# Molecular recognition of Stage V sporulation protein S by a minibinder

The target was Stage V sporulation protein S from a Chloroflexia bacterium.

Target sequence: MQEIIREDDLRSGAADEYVDGSALQGQRLLDAPILVAEEPVGVQILKVSARSQPSMLAGAIAGVLRSGDIAQLQAIGAGAVNQAVKAIATARTYLEDDDIDLMCLPAFTQVELEGKQRTAISIRVEQF

Starting minibinder sequence: SLSDEEREEIYEALAAIIGSYMVSGREKEAYETFEILKDVAENGSPELQEFAEDVRETIDEFFQ

Predicted complex (target, then binder):
């Protein structure tokens, strides 16, 4: 498969494709003065619908954040947005024992659904 | 013998565990946990049973 990176080409694989993500951590590169090589943080795209169950989605969000990755929720329509927000709120409860706080950044985005461009809400959720 | 409230709490905990297994790539564990969730839902309300069917579809779509 050719790696032609355009926004229109990113929808293959039902938006569950992962960006290669590595935990950012200090690694020694020999004994030289430290310039720690940073690994990219992974982004996991989570599709949300009006039928998404908030507890299950919250578990997924918590799992992504525990791995040090970013969760990108994609929601089309008011019902899906409602479930996404409920899931984010629930995920905070799951993460209390991990001492992980989260932040979220909603934005408008365009996705292709059934050959048609649709406006969606994208919510980026990451550790705070 | 479980109350409806207790059943929903157990269901929600299992659903969250399934979600975490899915994003960790732990397909076998996701399906094993689903079997437990299905058993919990079978003795619950029709709404809970329908929710369990949706969970199975979600796991299938995630790993296809």

All structures and effects on binding described here were computed rather than measured.

## The binder's first helix and the target's helical face

The first variant combined Y11Q+S20A. In the starting design, the initial baseline, binder Tyr11 hydrogen-bonded to target Gln53, while binder Ser20 grazed target Gly59, Ala60, Gly63 and Arg66. The pair was predicted to disfavor binding strongly and was dropped. No reliable complex emerged. Loss of the tyrosine's hydrogen bond may have mattered, but the two effects could not be separated.

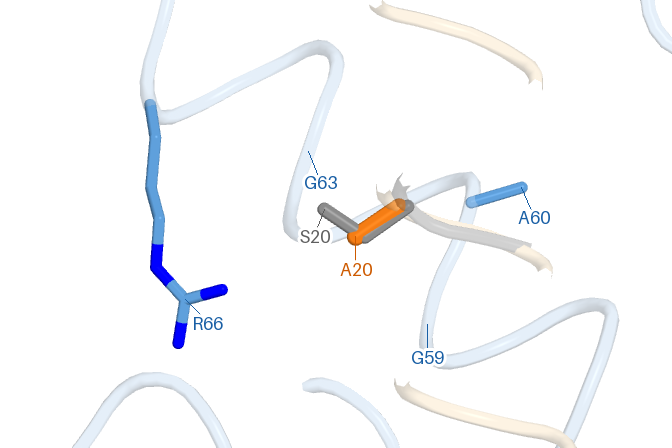
S20A beside target Gly59, Ala60, Gly63 and Arg66, with the old side chain gray, the new one orange and target residues blue. These views use one predicted model apiece and draw its polar contacts as dashes; the text goes by what most predictions agree on, which may be fewer bonds.

A16V altered a binder alanine that rested against target Tyr94. When it was introduced, predicted binding weakened sharply, and the binder could no longer be placed with confidence. Valine branches close to the backbone and suits helices less well than alanine, so crowding or a strained helix was a plausible cause.

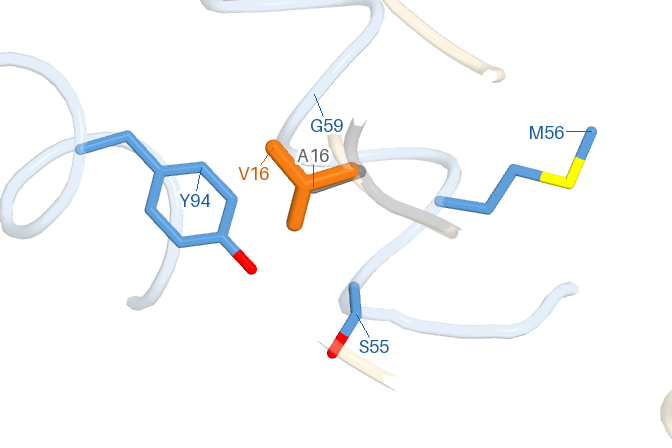
A16V overlaid on the baseline pose, with target Ser55, Met56, Gly59 and Tyr94.

A15I+S20F+E50K replaced binder Ala15, which lay against target Met56, along with Ser20 and the third-helix residue Glu50, which brushed target Arg51. The modelled binder became far less adherent and had no dependable docking position. Larger side chains at 15 and 20 may have held the helices apart, and the lysine may have repelled the target's arginine.

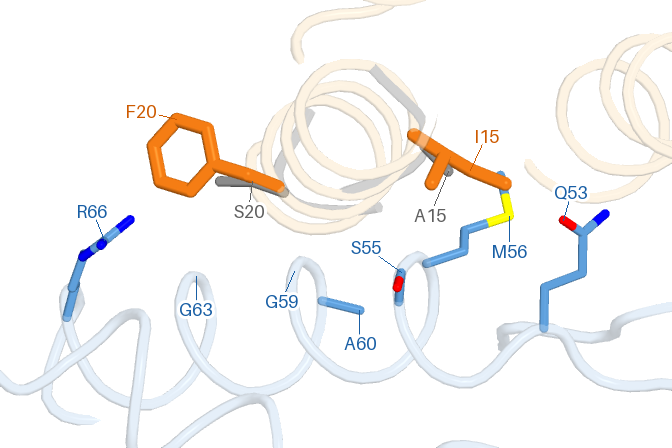
A15I+S20F near target Met56, Gly59, Ala60, Gly63 and Arg66.

In G19E+E61A, the original binder Gly19 lightly touched target Met56, Gly59 and Ala60, whereas Glu61 had no lasting partner on the target. With both substitutions in place, predicted binding fell steeply and the arrangement of the complex became uncertain. Glycine lets helices approach closely, so a charged side chain in that gap was the likelier cause.

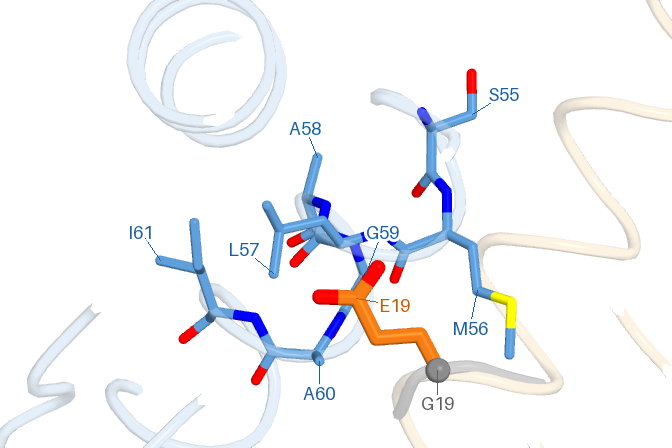
G19E overlaid on the baseline pose, with target Ser55 through Ile61.

Y11L+E12K+V23Y changed binder Tyr11, the partner of target Gln53, and binder Glu12, which leaned on target Ser55. It also replaced binder Val23, which nestled against target Ala60, Gly63 and Val64 and made a backbone hydrogen bond to target Gln44. Relative to the baseline, the computed interaction was much weaker, with no trustworthy geometry. A lost hydrogen bond, a reversed charge and an oversized ring were all possible contributors.

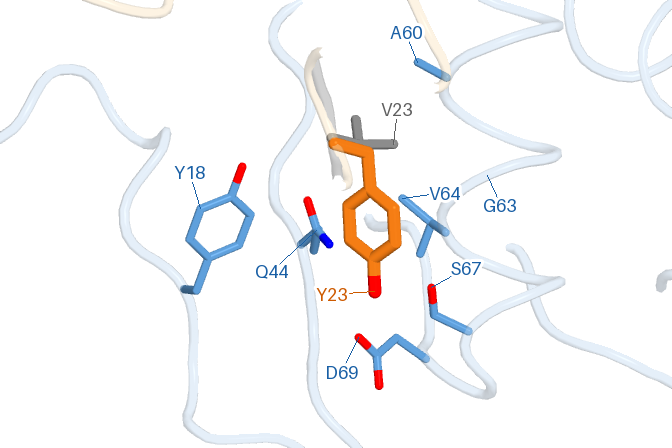
V23Y overlaid on the baseline pose, near target Gln44, Ala60, Gly63 and Val64.

G19S+E50D revisited the binder glycine near target Met56, Gly59 and Ala60 and the binder glutamate near target Arg51. The prediction was for a much worse binder, again without a settled pose. Because E50D preserved the charge of a marginal contact, the result suggested that even serine was too large at position 19.

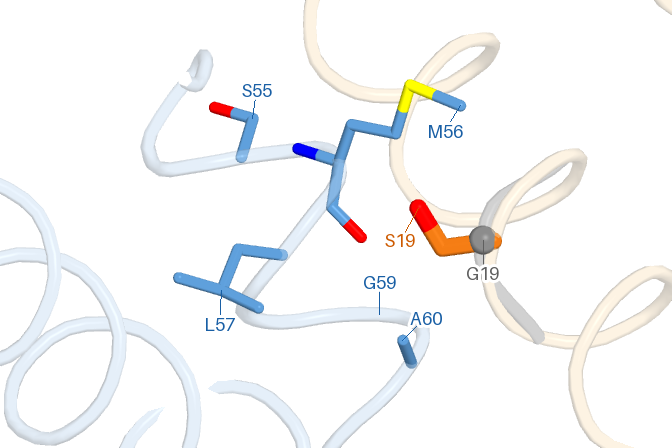
G19S overlaid on the baseline pose, near target Met56, Gly59 and Ala60.

## The target's Arg51 loop and the binder's scaffold

F51N+D54F altered the third helix of the still unchanged starting design. Binder Phe51 lay against target Gln53 and shared a backbone hydrogen bond with it, while binder Asp54 formed a salt bridge with target Arg51. The pair was predicted to favor binding and became the baseline. Asn51 kept both kinds of contact, and Phe54 settled against the arginine. An aromatic ring can pair well with arginine's flat, charged end, which may have outweighed the salt bridge, although neither substitution was tested alone.

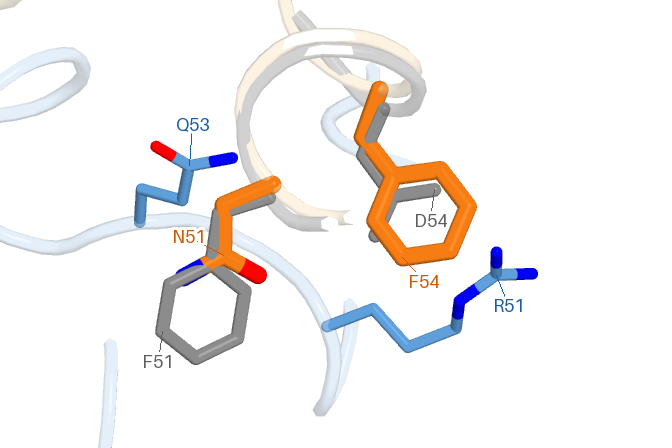
F51N+D54F beside target Arg51 and Gln53.

I10L exchanged a first-helix isoleucine that had no persistent contact with the target. On its introduction, predicted binding improved, and it was carried forward. Leu10 made no lasting contact either, so the interface did not explain the gain. Leucine's greater preference for helices may have helped.

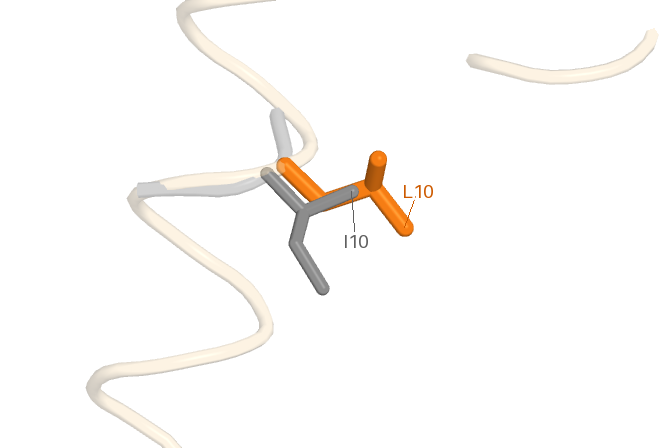
I10L, with no target residue close enough to be drawn.

## Along the target helix from Ser55 to Arg66

G19V+F54D replaced the binder glycine that skimmed target Met56, Gly59 and Ala60, and the phenylalanine resting on target Arg51. It rendered the modelled binder far less adherent and was discarded. No credible complex formed. Asp54 had been compatible with docking in the starting design, so suspicion again fell on a side chain intruding at position 19.

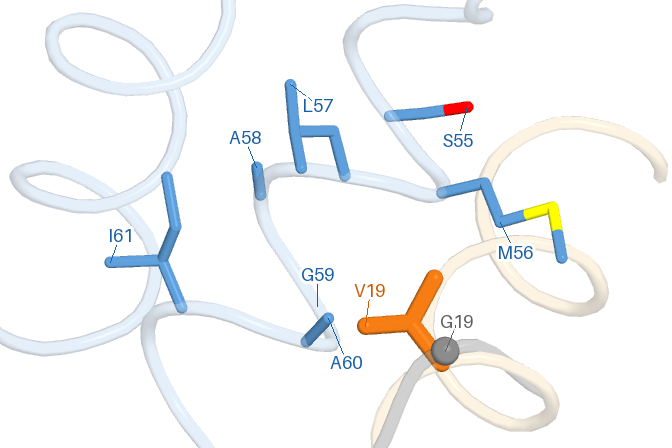
G19V overlaid on the baseline pose, with target Ser55 through Ile61.

S20E+E42S changed binder Ser20, then in faint contact with target Gly59, Ala60 and Gly63, and second-helix Glu42, which had no regular target partner. With the pair in place, predicted binding rose, and both joined the baseline. Glu20 lay against target Gly63 and Arg66 and formed a salt bridge with the latter, while Ser42 remained unengaged. The new charge pair was the likely, though not isolated, source of the gain.

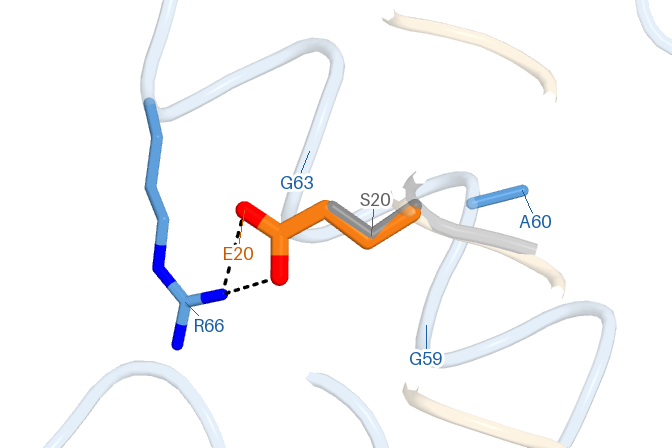
S20E beside target Gly59, Ala60, Gly63 and Arg66.

A16K+I18K+E50D replaced binder Ala16, the neighbor of target Tyr94, together with binder Ile18 and Glu50, which grazed target Met56 and Arg51 respectively. Against the baseline, the computed interaction was much weaker, and its geometry was unresolved. Long, charged lysines probably suited this largely nonpolar patch poorly.

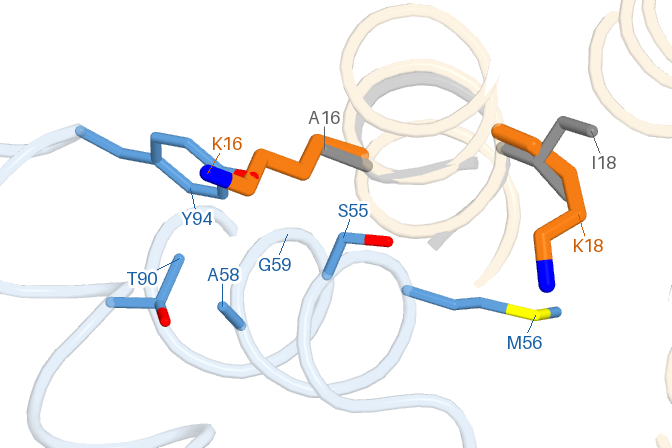
A16K+I18K overlaid on the baseline pose, near target Met56, Gly59, Thr90 and Tyr94.

E12Q removed the charge from binder Glu12, which rested on target Ser55. The change was predicted to be about neutral and was not retained. Gln12 kept the same contact, suggesting that it did not depend on a negative charge.

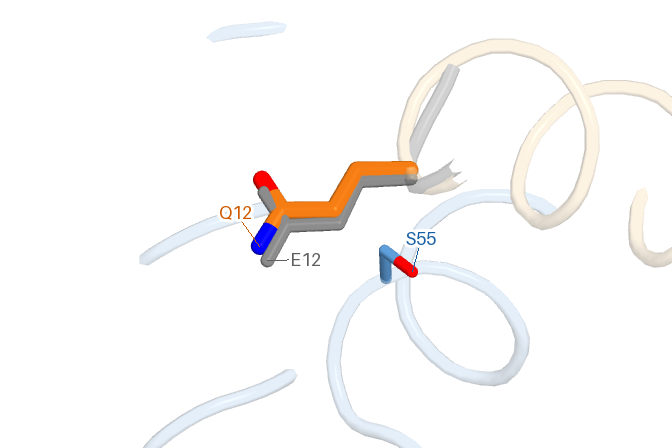
E12Q beside target Ser55.

## The target's Gln44 strand and neighboring helices

S24A+F62W changed binder Ser24, which had no stable target contact, and binder Phe62, which touched target Ile4. Applied to the baseline, the pair was roughly binding-neutral in the prediction and was set aside. Ala24 stayed unengaged, whereas Trp62 spread across target Ile4, Ile5, Arg6, Gln44 and Leu46, with a backbone hydrogen bond to Arg6. The broader contact brought no evident benefit, perhaps because the target's amino-terminal segment was flexible.

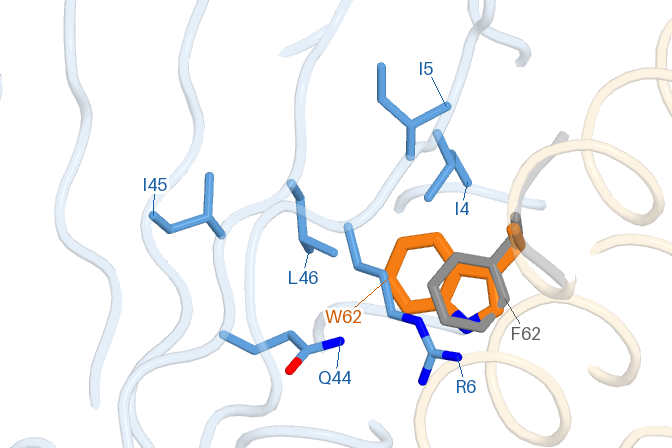
F62W among target Ile4, Ile5, Arg6, Gln44, Ile45 and Leu46.

E12D+E20D+F62W shortened the binder glutamate at target Ser55 and the one at target Gly63 and Arg66, and enlarged the ring at target Ile4. When these were introduced, predicted binding improved, giving a new baseline. Asp12 added a hydrogen bond to target Ser55, Asp20 kept the salt bridge to target Arg66 with less packing, and Trp62 lay on target Leu46. The shorter acids may have made their polar contacts with less loss of freedom. F62W had brought no gain alongside S24A, but its share here remained unknown.

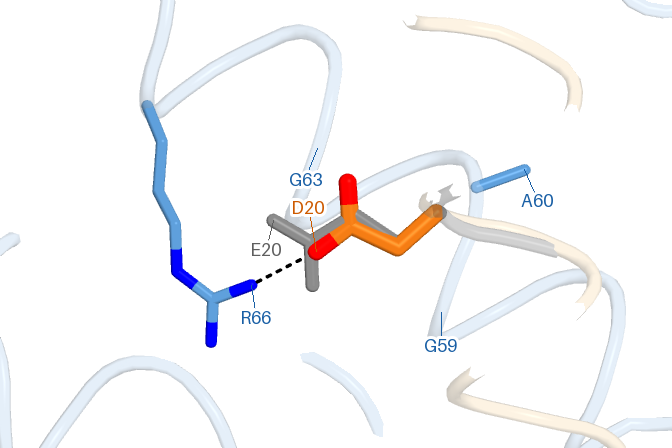
E20D beside target Gly59, Ala60, Gly63 and Arg66.

V23N replaced the binder valine seated on target Ala60, Gly63 and Val64 and linked by a backbone hydrogen bond to target Gln44. The modelled binder became far less adherent, and the baseline stood. Of those contacts, Asn23 retained only the one with Val64. A polar amide was probably a poor match for this nonpolar surface.

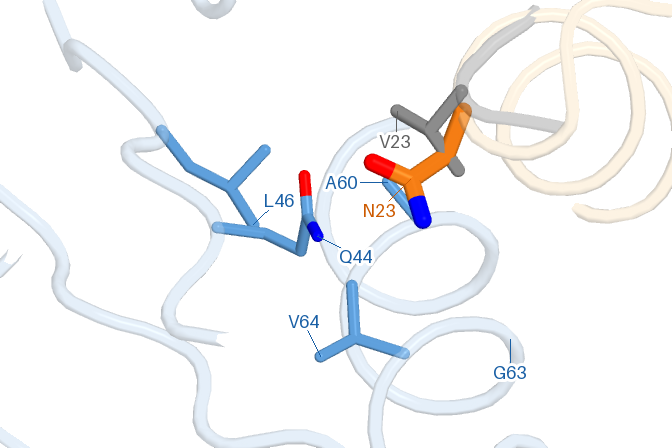
V23N with the earlier binder overlaid on the new pose, near target Gln44, Leu46, Ala60, Gly63 and Val64.

A16L+E50Y changed binder Ala16, against target Tyr94, and binder Glu50, at the fringe of target Arg51. With both in place, predicted binding fell, and neither was kept. Leu16 touched target Gly59 as well as Tyr94, and Tyr50 lay against target Arg51, but binder Asp12 lost its hydrogen bond to target Ser55. Extra bulk at position 16 may have shifted the first helix, consistent with the valine and lysine variants there.

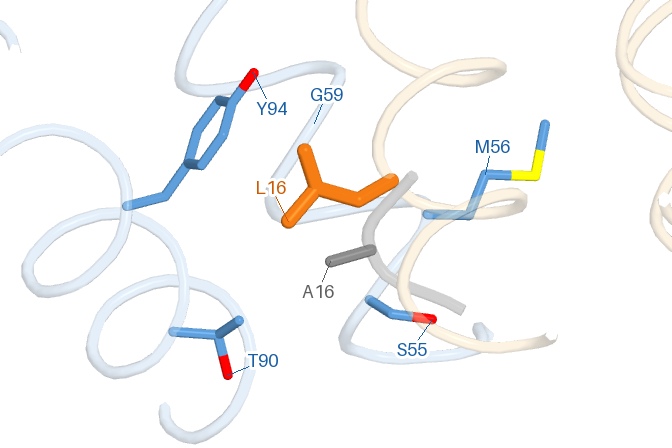
A16L near target Ser55, Met56, Gly59, Thr90 and Tyr94.

## The interface as a whole

The best design was the baseline established by E12D+E20D+F62W. It differed from the start by I10L+E12D+S20D+E42S+F51N+D54F+F62W and was predicted to bind far better, with a confidently modelled interface.

Final sequence: SLSDEEREELYDALAAIIGDYMVSGREKEAYETFEILKDVASNGSPELQENAEFVRETIDEWFQ

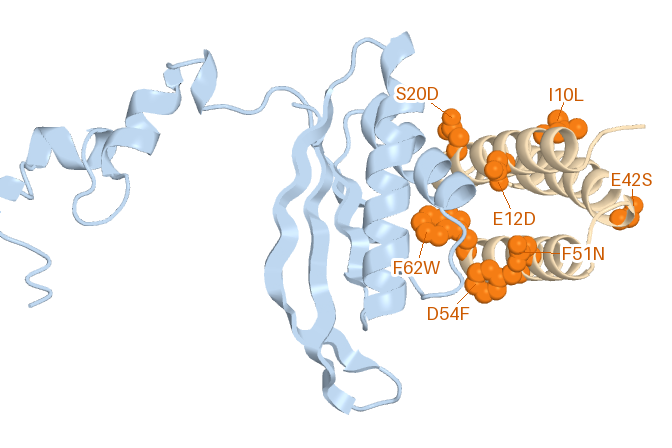
The whole final complex, with the target pale blue, the binder pale orange and the side chains that differ from the start as orange spheres.

The predictions favored a first helix that lay close against the target, with glycine at binder position 19 and alanine at 16, beside target Tyr94. Binder Ala15, Met22, Val55 and Thr58 gathered around target Met56, although only the first was varied, and never alone. Position 23 was best served by compact, nonpolar valine against target Ala60, Gly63 and Val64.

Around that center, the favored design paired binder Tyr11 and Asn51 with target Gln53, binder Asp12 with target Ser55, and an acid at binder position 20 with target Arg66. Aromatic rings at binder positions 54 and 62 met target Arg51 and Leu46. Most of these preferences came from combined substitutions, whereas leucine at position 10 helped on its own without steady target contact.

The predictions disfavored every variant that put a side chain at binder position 19, enlarged Ala15 or Ala16, or gave position 23 a polar or bulky residue. On this target they rewarded a close central fit with well-matched partners around it, and added contact alone was no assurance of improvement.